A phenylalanine flanked by two arginines marks one end of the binding site on this target, an acyl-CoA thioester hydrolase from Actinomycetes.

Target sequence: MTQSSPPVVAMPLRVRYHECDPQGIVFNAHYLAYFDMASFEFFKAVFGSYDTLRERGVDCVVAESNLRFRAPSRYDDELTVEVAIDHLGTTSLILAFTIRRGEDIVAEGTNRYVFVDATALAKAAPPDDVRAKLLAHT

The starting design is a 64-residue minibinder: GRVVRAEAPSGRELEIPIPAYARSARARVEDDDPDNPYRFTLTVTYFGPPKDPNDPESGWQDDD

Folding the sequences together gives this model.
């Protein structure tokens, strides 16, 4: 269940005019951009900055995104993008996203990340201290 | 830009834009309720082959 844990971050977001089609509805692809924006907020909350990972010689590369569209969002809607850890594997991280308008879910989904050596971009386990920080939020 | 198409149960086609750098994508309309917008799912793969449920060695492998 994508909502069994409390979110690590909740990023407020107001829908902007350029994110919408001529009927004022958010283009579906922008929800993936919202996930990406919220993932940076997640990494900042857990590590202080995303550069912390790269300084440790690792990076997270998104391998797959899943989106379940539930209801449209309109220009000037006030949304919240909630992020939680769905799964932490040896070399993988799955973040779960829930986008709400008030208490209503408008979209939800996941990003599956693979940890890689930052230079070679080959799959690698994160250092123990990186893994420990993520585990604290599971 | 790039799109993926899915067909609603009514026969109506839905086009969903995807990032230009995506390797592959698939979409499915989950219901066709005239009182609500179409609901759908979208999967976008950026690296590696898509996971094939009939081939356990396909796709990116999660380590346990």
């Amino acid at each position: 269940m994508t909502q069994s844990s409390p979110p690590v971050v909740a990023m407020p977001l107001r829908v902007r005019y350029h994110e919408c089609d001529p009927q004022g509805i958010v283009f579906n692809a922008h929800y993936l951009a919202y996930f990406d924006m919220a993932s940076f907020e997640f990494f900042k909350a857990v590590f202080g900055s995303y550069d912390t990972l790269r300084e440790r010689g690792v990076d997270c590369v998104v391998a797959e995104s899943n989106l379940r569209f539930r209801a449209p969002s309109r220009y000037d809607d006030e949304l919240t993008v909630e992020v939680a850890i769905d799964h932490l594997g040896t070399t993988s991280l799955i973040l779960a996203f829930t986008i709400r308008r008030g208490e209503d879910i408008v979209a939800e989904g996941t990003n599956r990340y693979v940890f890689v050596d930052a230079t070679a971009l080959a799959k690698a386990a994160p250092p123990d201290d990186v893994r420990a920080k993520l585990l604290a939020h599971t | 830009g790039r799109v993926v198409r899915a067909e609603a149960p009514s026969g109506r086609e839905l086009e969903i834009p995807i990032p230009a750098y995506a390797r592959s994508a698939r979409a499915r309309v989950e219901d066709d309720d005239p009182d609500n917008p179409y609901r759908f799912t979208l999967t976008v793969t950026y690296f590696g082959p898509p996971k094939d449920p009939n081939d356990p060695e396909s796709g990116w492998q999660d380590d346990d």

The binder's fourth strand pairs through backbone hydrogen bonds with the target strand running from Ala63 to that phenylalanine, Phe69. A binder loop beyond it reaches target Thr91, Arg112 and Val114. All structures here are computer models, and every binding effect is predicted from them, not measured. Each trial changes the template, the best design so far, which begins as the starting design.

## Trial 1

Q: What does I16V/T45V do on the binder's second and fourth strands?

A: Predicted binding is about the same, so the template stays. Ile16 only grazes target Asn28, and Thr45 target Ala63 and Glu64. The valines settle against Asn28 and Glu64 respectively, but nonpolar contact with these polar residues seems to add little.

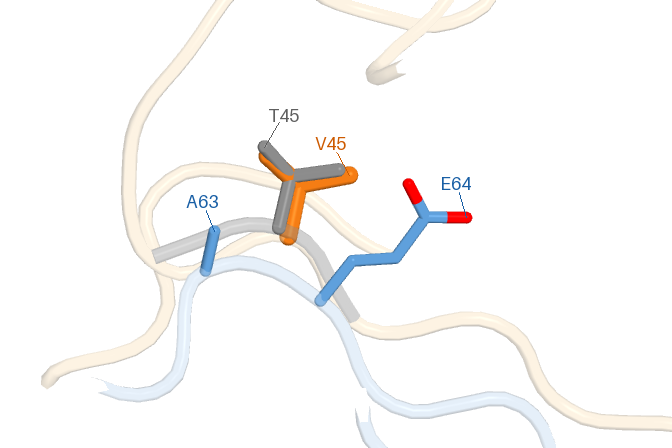
T45V beside target Ala63 and Glu64, with the old side chain gray, the new one orange and target residues blue. Each close-up shows one of several predicted models, with close polar atoms joined by dashes; the description keeps to bonds found in a majority of the models.

## Trial 2

Q: How does R39N/V44N fare?

A: It is predicted to bind worse and is dropped. The binder's loop residue Arg39 lies against the like-charged target Arg70, while Val44 pairs with target Ser65. The variant cannot be placed reliably, but asparagine is a poorer strand former than valine and may unsettle the pairing.

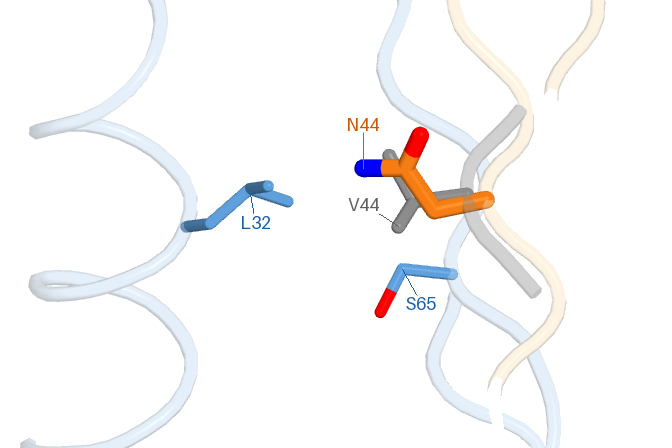
V44N near target Leu32 and Ser65.

## Trial 3

Q: What follows from Y46Q/D63T?

A: The prediction is worse binding, and the template stands. Binder Tyr46 covers target Val62, Ala63 and Glu64 and bonds to the Ala63 backbone; binder Asp63 hydrogen-bonds to target Thr91. The variant's position is uncertain, leaving open which change matters.

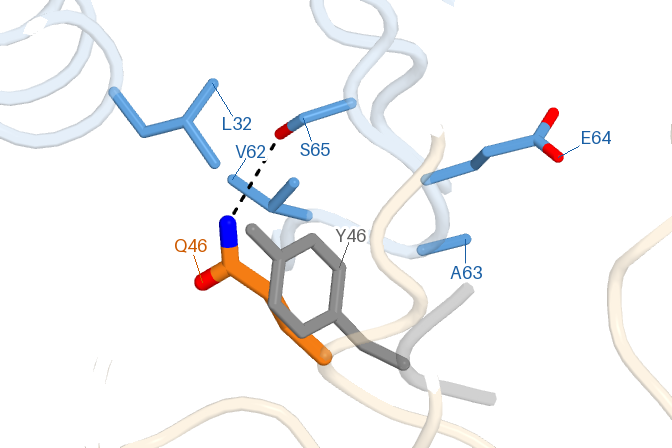
Y46Q with target Leu32 and Val62 through Ser65.

## Trial 4

Q: What about E30N/V44S?

A: This pair is predicted to bind far worse and is discarded. It removes the salt bridge from Glu30, on the binder's third strand, to target Arg68, and puts serine opposite target Ser65. No dependable pose emerges. Both polar replacements for Val44 accompany losses, suggesting a preference for valine, though neither comes alone.

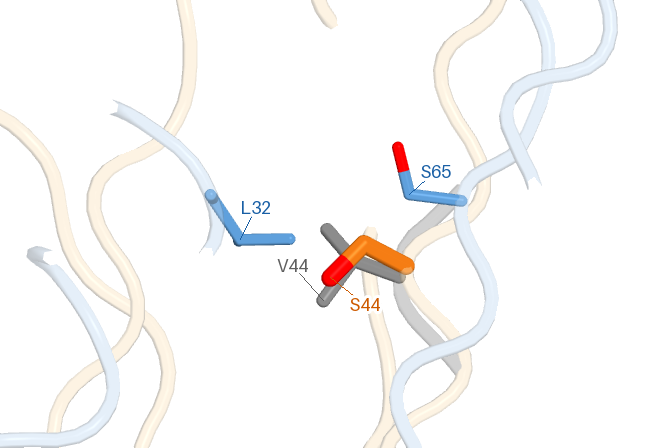
V44S near target Leu32 and Ser65.

## Trial 5

Q: What happens when E30Y/D63Y trades two acids for rings?

A: Predicted binding hardly moves, and neither change is kept. Binder Tyr30 loses the bridge to target Arg68, while Tyr63 exchanges the bond to target Thr91 for contact with Val114. Binder Arg39 also leaves target Arg70. Gains may offset losses, and the salt bridge looks dispensable.

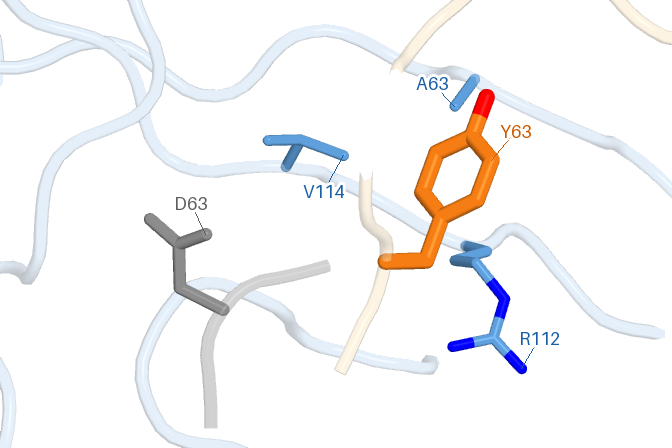
D63Y with target Ala63, Arg112 and Val114, the old binder overlaid on the new pose.

## Trial 6

Q: Where does Y46D/D63E lead?

A: It is predicted to bind far better and becomes the template. Binder Asp46 merely brushes target Ala63, and Glu63 gives up the bond to target Thr91 without finding a steady partner. These local losses do not explain the gain, but the whole binder shifts. Its Arg12 now forms a salt bridge with target Asp21, Leu14 meets target Asn28, and Tyr21 meets target Val61, which may outweigh them.

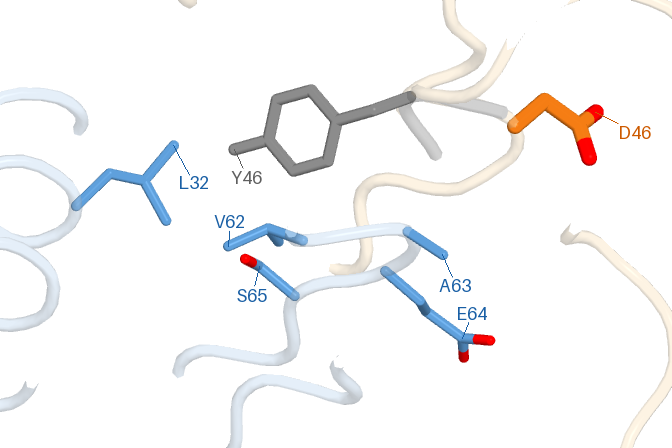
Y46D with target Leu32 and Val62 through Ser65.

## Trial 7

Q: What is the effect of F40Y/E57Y?

A: Far worse binding is predicted, so the template remains. Binder Phe40 rests against target Asn28 and Phe69 and pairs with the Phe69 backbone; the loop residue Glu57 skims target Lys123. An added hydroxyl may fit poorly at position 40, but without a trustworthy pose this is conjecture.

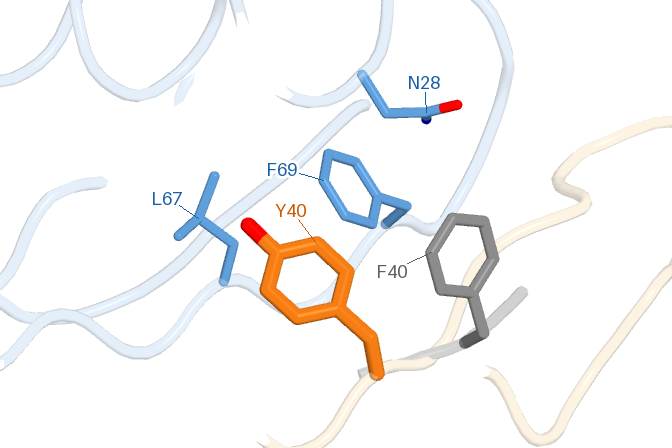
F40Y with target Asn28, Leu67 and Phe69, the variant overlaid on the earlier pose.

## Trial 8

Q: How does R39K/E57V compare?

A: It is predicted to bind far worse and is set aside. Binder Arg39 sits near target Arg68 and Arg70, whereas Lys39, still positive, only grazes target Leu67. Val57 loses the light touch on target Lys123. The binder shifts, breaking its Arg12 salt bridge and Phe40 backbone pairing, a plausible source of the loss.

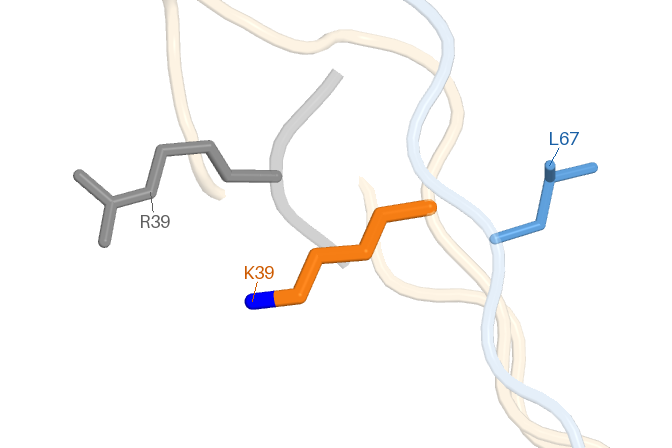
R39K near target Leu67, the old binder overlaid on the new pose.

## Trial 9

Q: What comes of removing two charges with D31Q/R39L?

A: The design is predicted to bind better, and both changes enter the template. Binder position 31, on the third strand, has no steady target contact before or after. Leu39 keeps the contact with target Arg70 without arginine's repulsion from Arg68 and Arg70. That relief is the likelier explanation, although it is not isolated.

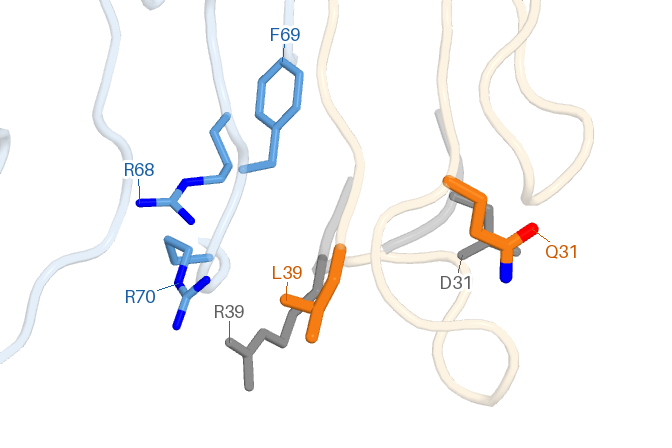
R39L and D31Q with target Arg68, Phe69 and Arg70.

## Trial 10

Q: And L39F/E63D?

A: Predicted binding is worse, so Leu39 and Glu63 stay. Binder Phe39 still touches target Arg70. Glu63, which lies against target Arg112 in this template, gives way to a shorter acid that contacts target Thr90 and bonds to Thr91. Elsewhere, binder Gly59 loses its bond to target Lys123 and Thr43 leaves target Glu64, perhaps cancelling the new bonds' value.

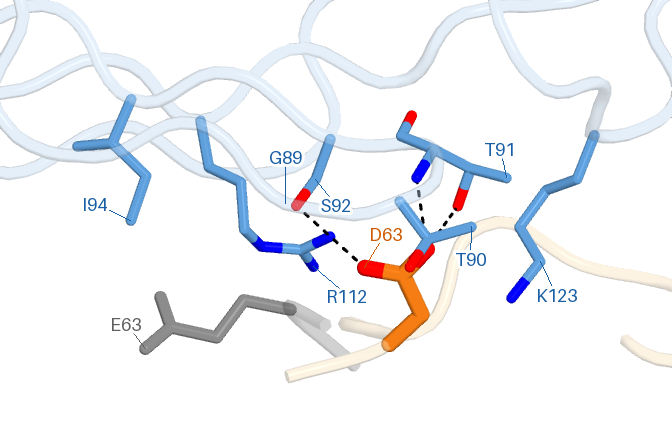
E63D among target Thr90, Thr91, Arg112 and Lys123.

## Trial 11

Q: What does S58D/W60F do in the binder's loop?

A: It is predicted to bind far worse and is not retained. Asp58 loses serine's slight contact with target Lys123. Binder Trp60 spans target Val61, Ala63, Val114 and Val116 and hydrogen-bonds to Arg112 and the Leu121 backbone. Of these, Phe60 keeps only Val61 and Val116. Its smaller ring, lacking the indole NH, probably anchors the loop less well.

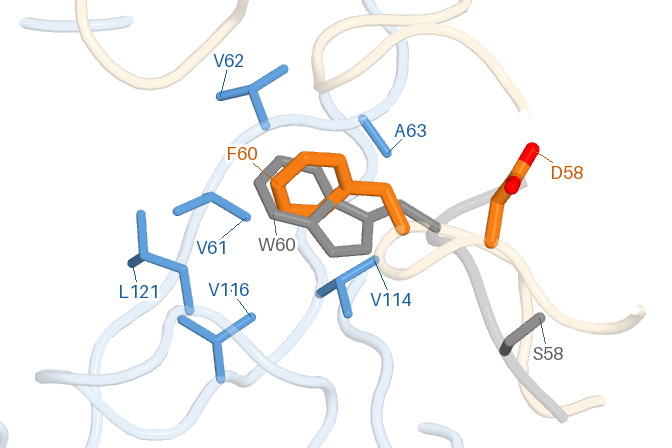
W60F and S58D with target Val61, Ala63, Val114, Val116 and Leu121.

## Trial 12

Q: How does L14I/Q61E turn out?

A: Worse binding is predicted, and the template holds. On the binder's second strand, Ile14 adds target Ala29 to leucine's contact with Asn28. Binder Glu61 loses glutamine's backbone bond to target Arg112 and only skirts Arg112 and Lys123. Nearby opposite charges apparently do not guarantee a salt bridge.

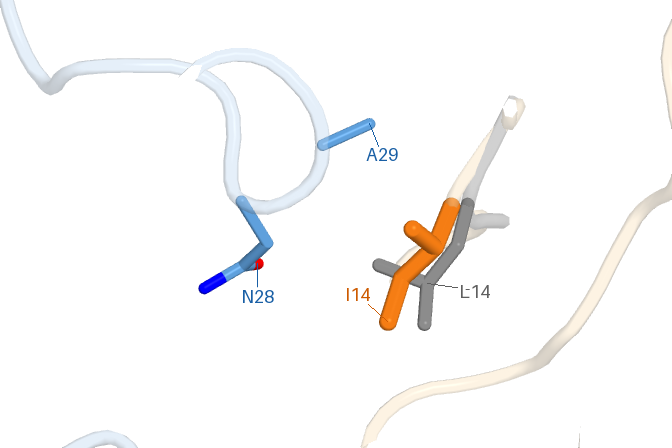
L14I beside target Asn28 and Ala29.

## Trial 13

Q: What about the loop changes E57P/D62E?

A: They are predicted to bind worse and are left behind. Binder Glu57 now bonds through its backbone to target Lys123, a link Pro57 loses. Glu62, like Asp62, makes only glancing contact near target Arg112. Proline may constrain the loop, since binder Trp60 also leaves target Ala63.

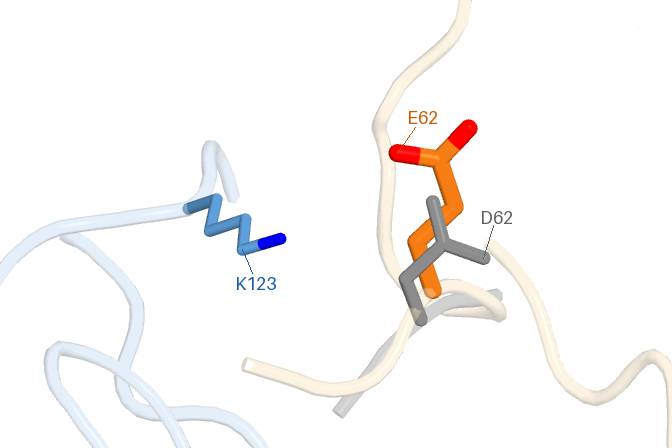
D62E near target Lys123.

## Trial 14

Q: What do the bulkier side chains of T43R/S58W bring?

A: The variant is predicted to bind far worse and is dropped. Binder Thr43 touches target Glu64 and hydrogen-bonds to Asn66; Arg43 merely leans on Asn66. Trp58 loses serine's brush with target Lys123, and the neighboring binder Gly59 and Gln61 lose their bonds to target Lys123 and Arg112. Both strand and loop may suffer.

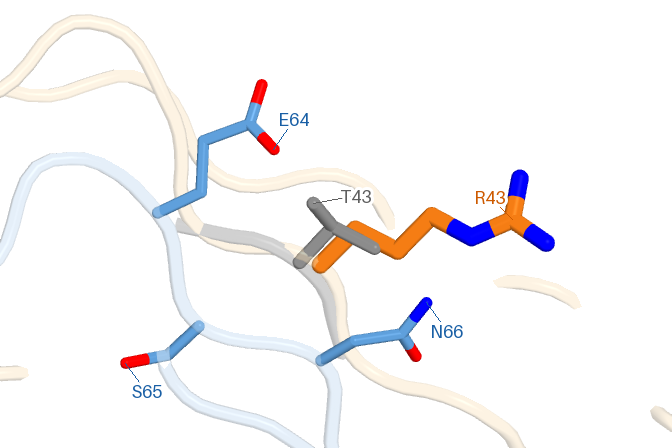
T43R with target Glu64, Ser65 and Asn66.

## Trial 15

Q: What results from E15D/D62R?

A: Predicted binding is essentially unchanged, as is the template. Either acid at binder position 15 only grazes target Ala29. Unlike Asp62, binder Arg62 forms a salt bridge with target Glu64, but it also presses against the like-charged target Arg112, to which binder Gln61 loses its bond. The effects plausibly cancel.

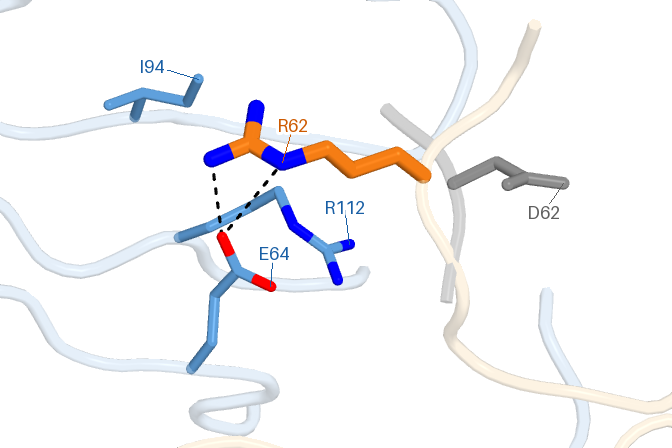
D62R with target Glu64, Ile94 and Arg112.

## Trial 16

Q: What happens with R5V/D46Y?

A: It is predicted to bind far better and becomes the template. Binder position 5, on the first strand, has no steady target contact either way. Where Asp46 brushes target Ala63, Tyr46 covers Val62 and Ala63 and restores the backbone pairing. Binder Ile16 also gains target Leu32, and Pro49 gains target Leu121. Since tyrosine's removal and return both accompany gains, its value may depend on the pose and the other changes.

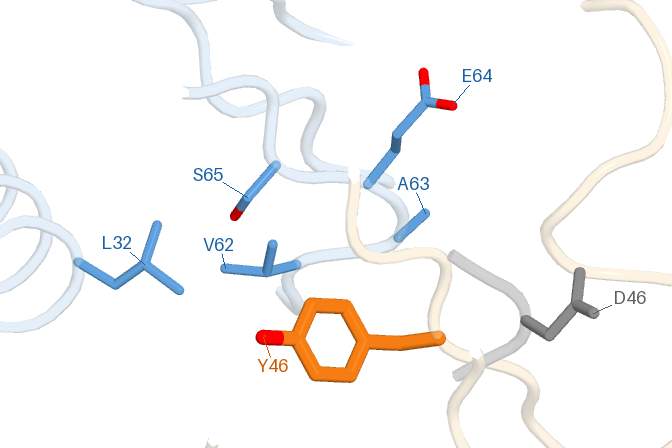
D46Y with target Leu32 and Val62 through Ser65.

## What the target wants

The best design comes from trial 16: GRVVVAEAPSGRELEIPIPAYARSARARVEQDDPDNPYLFTLTVTYFGPPKDPNDPESGWQDED

It carries R5V/D31Q/R39L/D63E and is predicted to bind far better than the start, with a confidently modelled interface.

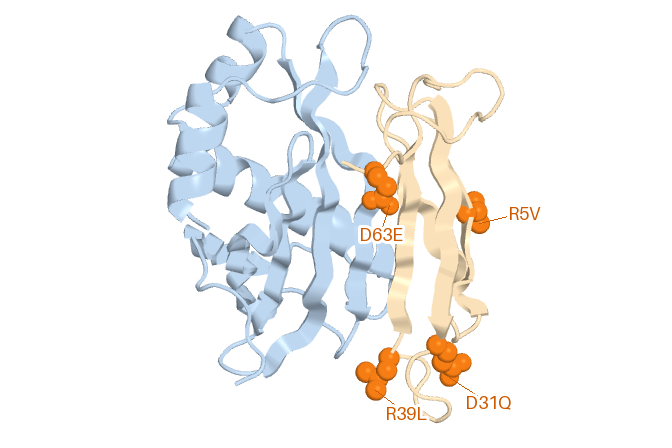
The whole final complex, target pale blue and binder pale orange, with side chains that differ from the start as orange spheres.

The predictions favor a binder strand whose Phe40, Leu42, Val44 and Tyr46 pair with target Phe69, Leu67, Ser65 and Ala63, while a small polar Thr43 bonds to target Asn66. Position 39 appears to suit an uncharged leucine beside the target's arginines. In the loop, the large Trp60 ring covers the target's valines, and binder Gln61, Asp62 and Asp64 bond to target Arg112, Lys123 and the Thr90 to Ser92 stretch. Binder Arg12 supplies a positive partner for target Asp21, while Leu14, Ile16 and Tyr21 add nonpolar contact.

Because changes come in pairs, the cautions are inferences. The predictions argue against small polar residues at 44, tyrosine at 40, arginine at 43, positive charge at 39, a smaller ring at 60, and changes that loosen the loop's backbone bonds.